# Designing a minibinder against an ArsR family regulator

The target is a bacterial transcriptional regulator of the ArsR family.

Target sequence: MSDFTRDAQLFKALADEKRLLILDYLKNGETCACVLIDVLGIAQSALSYHMKILCQSGIVSSRQDGKWKHYRLSESGADELLERLKVITDSKGEPANACPCLQKSS

Starting binder sequence: NIILSKAELQRRSNAIYIRAAAIYERGKAGELREAIEAFSRLIPDAEELLEINRAQEDPSPDVEEELKSDIAFMKDQIAEYERELAQ

Modelled complex:
């Protein structure tokens, strides 16, 4: 039985408009939490919630400097995401050997 | 008796947090006396906003926690910088 628990975690991390905006902003490089709350206009706790999801998925990594966390895109996390998406959506082009409906001719 | 929306309170709390980040960067760059002075001016602004929030009909728990944390941090940073200057 295939286990998609990790895959679901990865895709759920992306299934939010604010988190996608955060990822888009992080393309410019490592970014302080203070910049992200300014750009998004949200509470520190709301940012922390979103960043916890992104960090737990591995798509974002963080470092602490004083009171502020700094976030960056994780190259390995992005690579995992792309690999899993490709695997899950990859069509082999061949159906199962027999469909029950096709085998009931007579 | 200042009455502000929760959104305005949050914007002002965010501004304290953002200003503190900029001051912290100045301290890291070696501008310790300037950072002490800037934190010393920012703390009363944060304390005033904390009291404004507490005086609202429906005070924001987020703003309460954020400002208390920010004030404590700024006071600790001033003390740390003062110790560094005394060496």
């Amino acid at each position: 039985m295939s286990d998609f628990t990790r895959d679901a975690q990865l895709f759920k991390a992306l299934a939010d408009e604010k988190r996608l905006l955060i990822l888009d902003y992080l393309k410019n490089g490592e970014t302080c939490a203070c910049v992200l709350i300014d750009v998004l206009g949200i509470a520190q706790s709301a940012l922390s919630y979103h960043m916890k999801i992104l960090c737990q998925s591995g798509i974002v990594s963080s470092r602490q400097d004083g009171k502020w966390k700094h976030y960056r895109l994780s190259e390995s996390g992005a690579d995992e995401l792309l690999e899993r998406l490709k695997v899950i959506t990859d069509s082999k082009g061949e159906p199962a050997n027999a469909c029950p409906c096709l085998q009931k001719s007579s | 008796n200042i009455i502000l929306s929760k959104a305005e309170l949050q914007r002002r709390s965010n501004a304290i947090y953002i200003r503190a980040a900029a001051i912290y960067e100045r301290g890291k760059a070696g501008e310790l006396r300037e950072a002490i002075e800037a934190f010393s001016r920012l703390i009363p602004d944060a304390e005033e906003l904390l009291e404004i929030n507490r005086a609202q009909e429906d005070p924001s728990p987020d703003v309460e926690e954020e400002l208390k944390s920010d004030i404590a941090f700024m006071k600790d940073q001033i003390a740390e910088y003062e110790r560094e200057l005394a060496q």

All structures and changes in binding here come from computation, not experiment.

## 1. Tyr17Gly

Problem: How does the binder's Tyr17Gly mutant fare compared with the starting sequence?

Solution: It is predicted to fare worse. Tyr17, in helix 1, rests against target Cys34, Ile37, Gln44, Lys67 and Trp68. Glycine has no side chain to cover this patch and may loosen the helix, and the mutant cannot be placed reliably. The starting design remains the parent sequence.

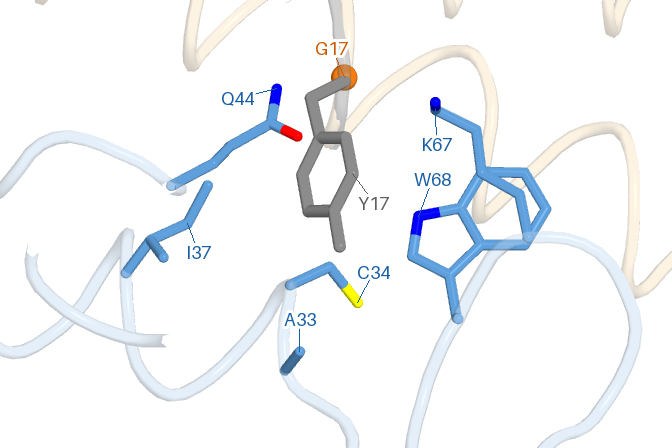
Tyr17Gly is overlaid on the parent pose (old side chain gray, new orange), with target Cys34, Ile37 and Trp68 in blue. Here and below, any dashes link polar atoms that lie close in one sampled model; only those that persist from model to model count as bonds in the text.

## 2. Gln10Ile/Asp70Thr

Problem: Does Gln10Ile/Asp70Thr bind less well than the parent sequence?

Solution: Yes, predicted binding is far weaker. Binder Gln10 touches target Ala43, while Asp70, in helix 3, forms a salt bridge with target Lys67. Threonine lacks that charge, and both replacements are beta-branched, which suits helices poorly. No dependable pose emerges, and either substitution could be responsible.

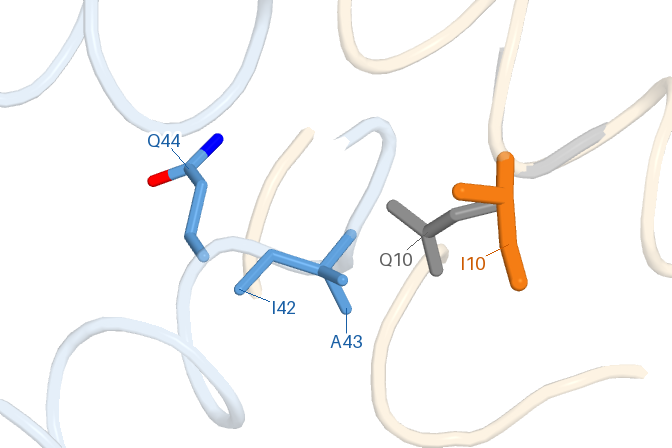
Gln10Ile is overlaid on the parent pose beside target Ile42, Ala43 and Gln44.

## 3. Ala21His

Problem: Does Ala21His leave affinity intact?

Solution: Predicted affinity actually increases. In helix 1, Ala21 touches target Cys34 and Trp68. Histidine keeps both and also reaches target Cys32, so its ring probably fills space that a methyl group leaves empty. This mutant becomes the parent sequence.

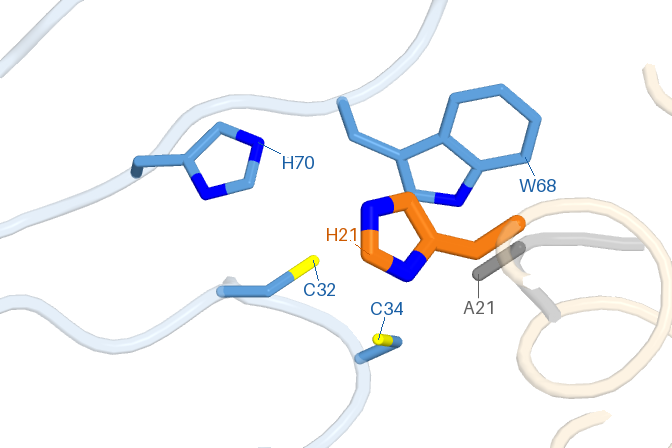
Ala21His is shown with target Cys32, Cys34, Trp68 and His70.

## 4. Asp62Arg/Glu66Val

Problem: How does Asp62Arg/Glu66Val compare with the parent sequence?

Solution: It is predicted to fare far worse. In helix 3, Asp62 touches target Ala43 and hydrogen-bonds to target Ser45, while Glu66 bonds to the backbone of target Gln44. Arginine only grazes Ser45, and valine Gln44. This polar edge seems to suit the original hydrogen-bond acceptors better.

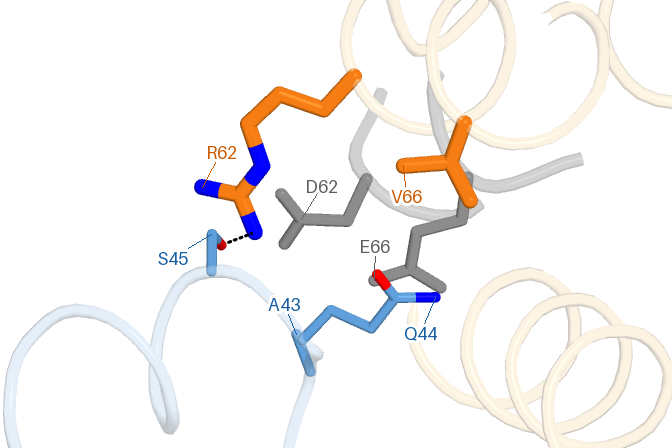
Asp62Arg/Glu66Val is shown with target Ala43, Gln44 and Ser45.

## 5. Tyr17Phe/His21Pro

Problem: Is Tyr17Phe/His21Pro a weaker binder than the parent sequence?

Solution: Yes, it is modelled as much weaker, with no trustworthy pose. Both original rings contact target Cys34 and Trp68. Phenylalanine removes only a hydroxyl, whereas proline may kink helix 1. Proline is the likelier cause, but this pair cannot establish that.

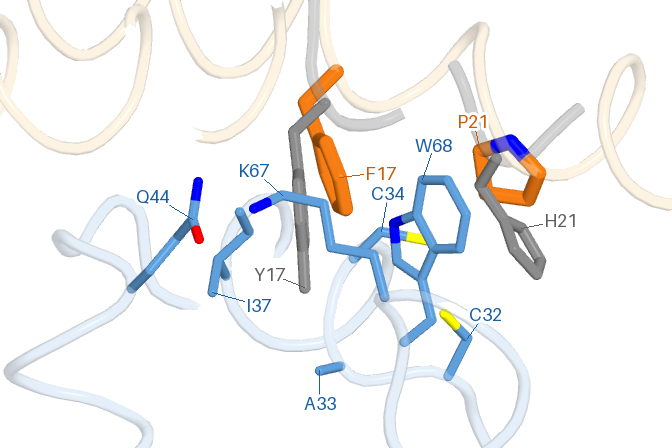
Tyr17Phe/His21Pro is overlaid on the parent pose near target Cys32, Cys34 and Trp68.

## 6. His21Ala/Glu84Lys

Problem: Does His21Ala/Glu84Lys preserve affinity?

Solution: No, computed affinity drops. Alanine retains target Cys34 and Trp68 but loses Cys32. Position 84, in helix 3, makes no lasting target contact with either charge. Given mutant 3, losing histidine plausibly explains the decline.

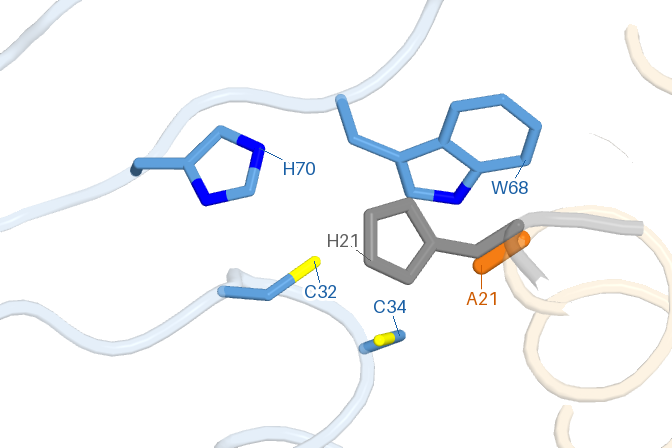
His21Ala is shown with target Cys32, Cys34 and Trp68.

## 7. Glu51Arg/Ser60Asp

Problem: How does Glu51Arg/Ser60Asp fare against the target?

Solution: It is predicted to fare better, and becomes the parent sequence. Neither position 51 (helix 2) nor 60 (a loop) steadily touches the target, before or after. Elsewhere, binder Ile18, Asp70 and Phe73 gain packing against target Ile37, Lys67 and Gly66, respectively, while binder Gln10, Asp62 and Glu66 give up some contact with target residues 42–44. These shifts do not clearly explain the gain.

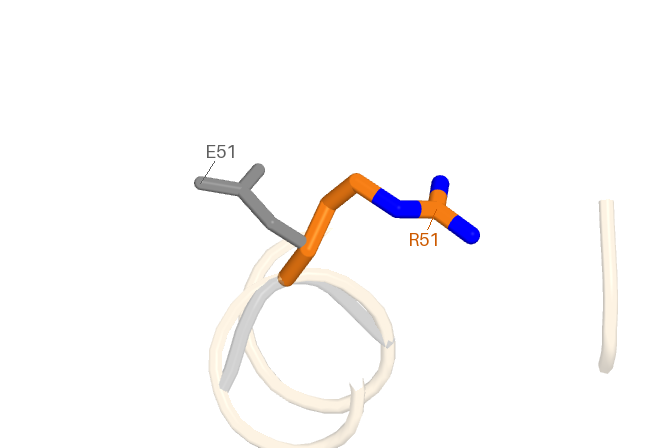
Glu51Arg is shown with the old binder overlaid on the new pose and no target residue nearby.

## 8. Ile18Glu/His21Glu

Problem: Does Ile18Glu/His21Glu bind less well than the parent sequence?

Solution: Yes, it is expected to bind far less well. Binder Ile18 lies against target Cys34, Ile37 and Asp38, and His21 against the neighboring cysteines and Trp68. The mutant sits differently: Glu18 has no stable contact, and Glu21 merely brushes target Lys12, Tyr49 and Ile53. Carboxylates probably fit badly on a largely nonpolar patch bordered by an acid.

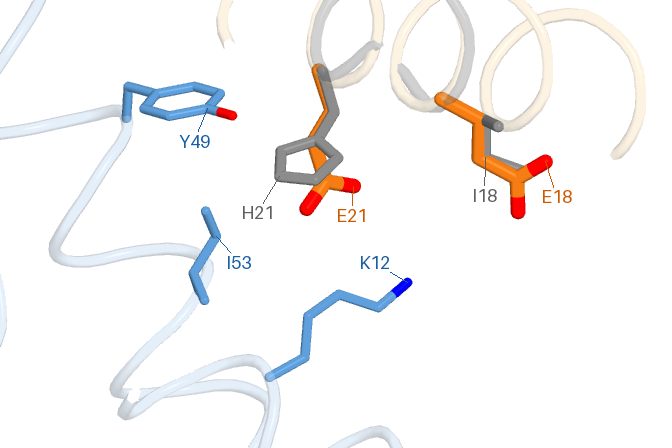
Ile18Glu/His21Glu is shown near target Lys12, Tyr49 and Ile53, with the old binder overlaid on the new pose.

## 9. Asn14Ser/Ser69Arg

Problem: Does affinity hold up after Asn14Ser/Ser69Arg?

Solution: No, predicted affinity falls sharply. Binder Asn14 touches target Ile37 and hydrogen-bonds to the backbone of target Ile42, while binder Ser69 bonds to target Lys67. Both replacements make only glancing contact, and helix 1 loses other packing too. Serine may be too short, and arginine may repel the lysine.

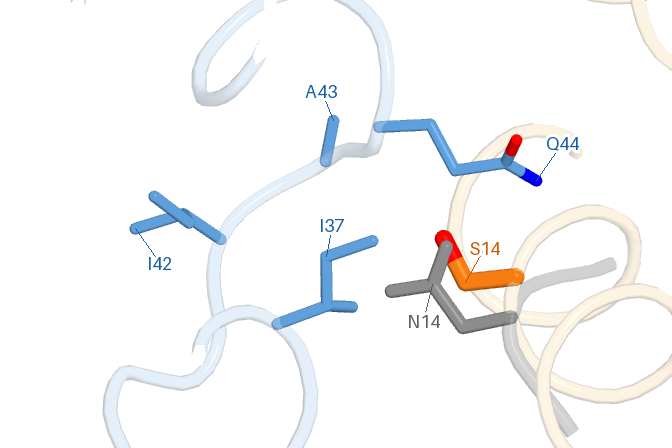
Asn14Ser is shown with target Ile37, Ile42, Ala43 and Gln44.

## 10. His21Ala/Arg51Glu

Problem: How does His21Ala/Arg51Glu fare relative to the parent sequence?

Solution: It is predicted to fare far worse. Alanine again loses target Cys32, while binder position 51 still lacks steady contact. The larger drop than in mutant 6 hints that Arg51 helps indirectly, although the parent sequences differ.

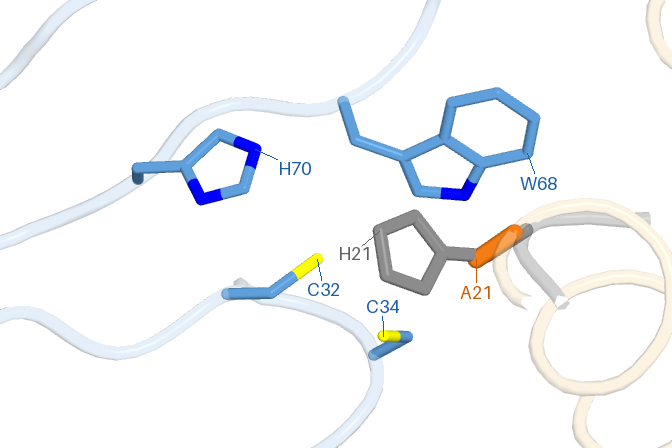
His21Ala is shown beside target Cys32, Cys34 and Trp68.

## 11. Glu84Arg

Problem: Does Glu84Arg weaken binding?

Solution: No, modelled binding is about the same. Neither side chain engages the target from this end of helix 3, which probably explains why reversing the charge matters little. The parent sequence keeps Glu84.

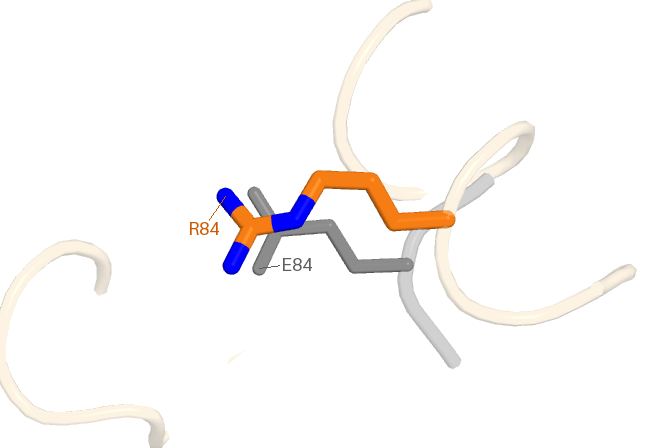
Glu84Arg is shown with no target residue nearby.

## 12. Tyr17Leu

Problem: Does Tyr17Leu leave affinity intact?

Solution: No, predicted affinity drops. Leucine keeps target Cys34 and Trp68, with a backbone hydrogen bond to the latter, but loses Ile37, Gln44 and Lys67. Binder Asn14 switches its hydrogen bond from target Ile42 to Cys34, and binder His21 gains one to target His70. Hydrophobicity apparently cannot replace tyrosine's reach.

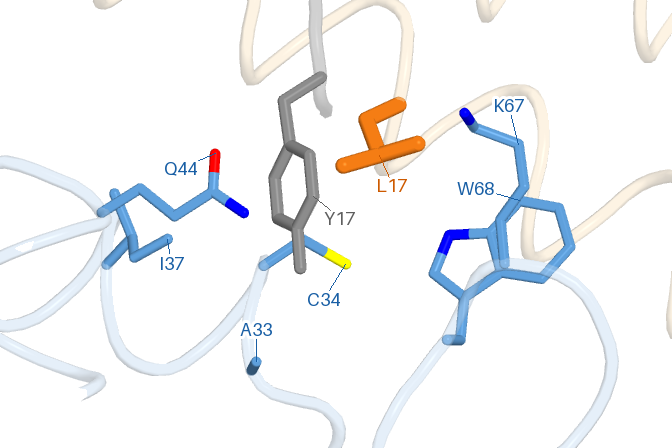
Tyr17Leu is shown with target Cys34, Ile37, Gln44, Lys67 and Trp68.

## 13. Tyr17Thr/Ala20Val

Problem: How does Tyr17Thr/Ala20Val compare with the parent sequence?

Solution: The prediction is far worse, and the pose is uncertain. Binder Tyr17 and Ala20 both meet target Trp68. Threonine is probably too small to replace the ring, valine may crowd the tryptophan, and both could destabilize helix 1.

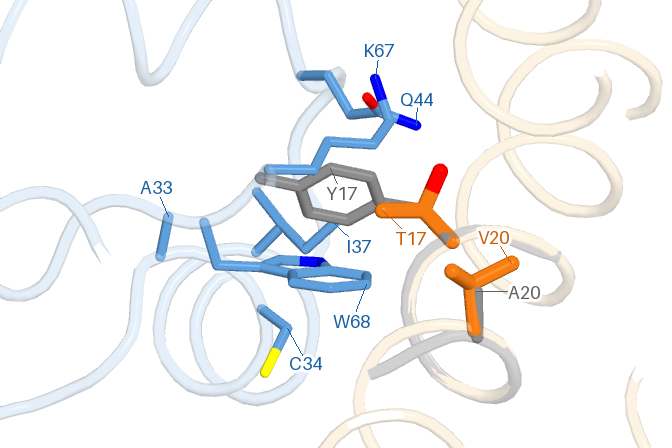
Tyr17Thr/Ala20Val is overlaid on the parent pose near target Cys34, Ile37 and Trp68.

## 14. Gln10His/Arg11Lys

Problem: Does Gln10His/Arg11Lys bind less well than the parent sequence?

Solution: No, it is predicted to bind better, and both helix 1 substitutions are carried forward. Histidine touches target Ala43 as glutamine does, and position 11 has no persistent contact either way. The ring may fit more snugly, but the contacts neither explain the gain nor apportion it.

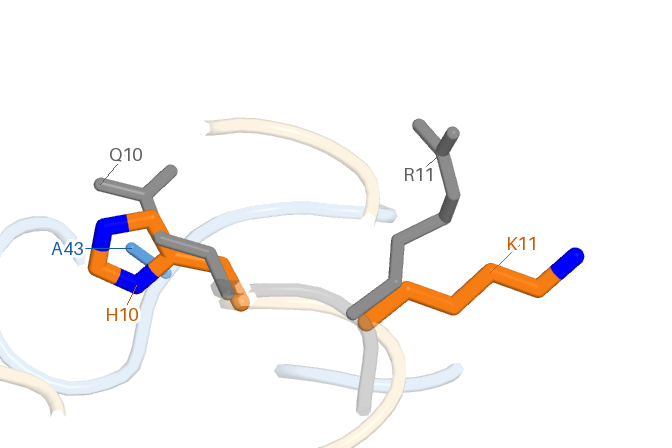
Gln10His/Arg11Lys is shown with target Ala43.

## 15. Tyr17Arg/Ile18Lys

Problem: Does Tyr17Arg/Ile18Lys maintain affinity?

Solution: No, computed affinity drops steeply. Arginine keeps the backbone hydrogen bond to target Trp68 but none of tyrosine's packing. Lysine gains a salt bridge to target Asp38 but loses Ile37, and neighboring binder contacts rearrange. The new charge pair seemingly cannot repay the lost packing.

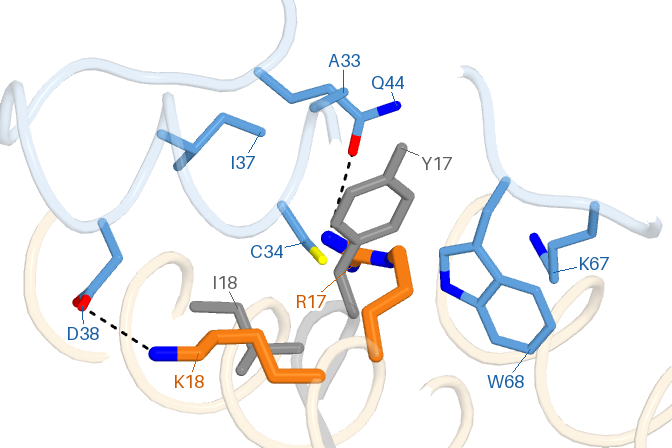
Tyr17Arg/Ile18Lys is shown with target Cys34, Ile37, Asp38 and Trp68.

## 16. His10Leu

Problem: How does His10Leu fare compared with the parent sequence?

Solution: It is predicted to fare far worse. Leucine still touches target Ala43, but binder Asp70 and Phe73 lose packing against target Lys67 and Gly66, respectively. Local contacts do not explain so large a loss. Together with mutant 2, it suggests that position 10 prefers a polar side chain.

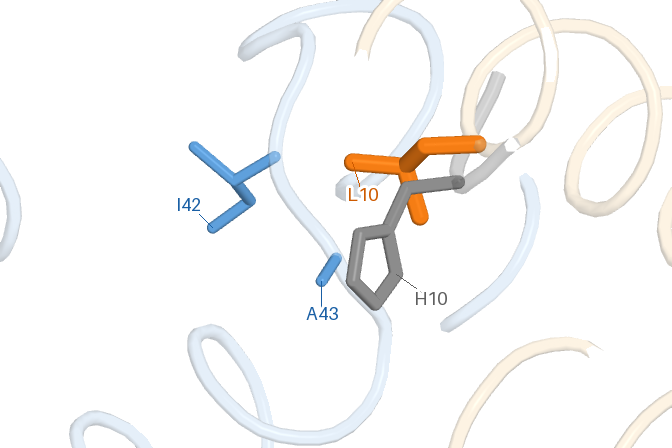
His10Leu is shown with target Ile42 and Ala43.

## What this target wants from a binder

The best design is mutant 14, which carries Gln10His/Arg11Lys/Ala21His/Glu51Arg/Ser60Asp and is predicted to bind far better than the starting design.

Final sequence: NIILSKAELHKRSNAIYIRAHAIYERGKAGELREAIEAFSRLIPDAEELLRINRAQEDPDPDVEEELKSDIAFMKDQIAEYERELAQ

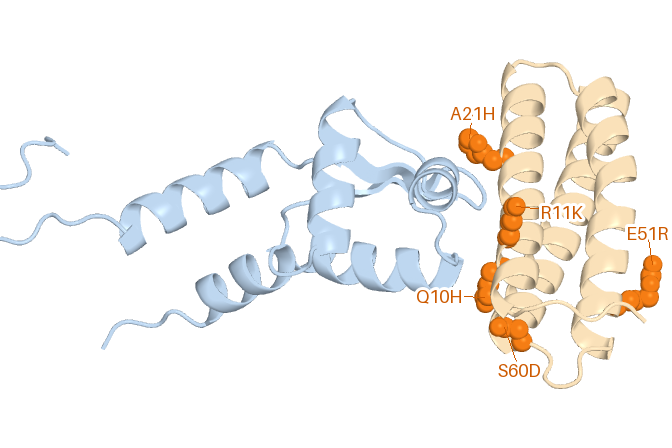
The final complex shows the target in pale blue and the binder in pale orange, with substituted side chains as orange spheres.

The predictions favor a binder whose helix 1 covers target Cys32, Cys34, Ile37 and Trp68, using tyrosine at 17, a hydrophobic residue at 18, probably a small one at 20, and histidine at 21. At position 10, histidine does much better than leucine.

Around this core, they favor keeping the binder's polar partners: Asn14 for the backbone of target Ile42, Asp62 and Glu66 for target Ser45 and Gln44, and Ser69 and Asp70 for target Lys67. That evidence comes from paired substitutions, as does the support for Lys11, Arg51 and Asp60 outside the interface. Binder Tyr24 and Lys28 contact target Asp65, and binder Phe73 covers target residues 66–68, but these three are untested.

The predictions disfavor smaller side chains at binder position 17 and, less certainly, charges on the nonpolar patch, helix-disrupting residues and arginine facing target Lys67.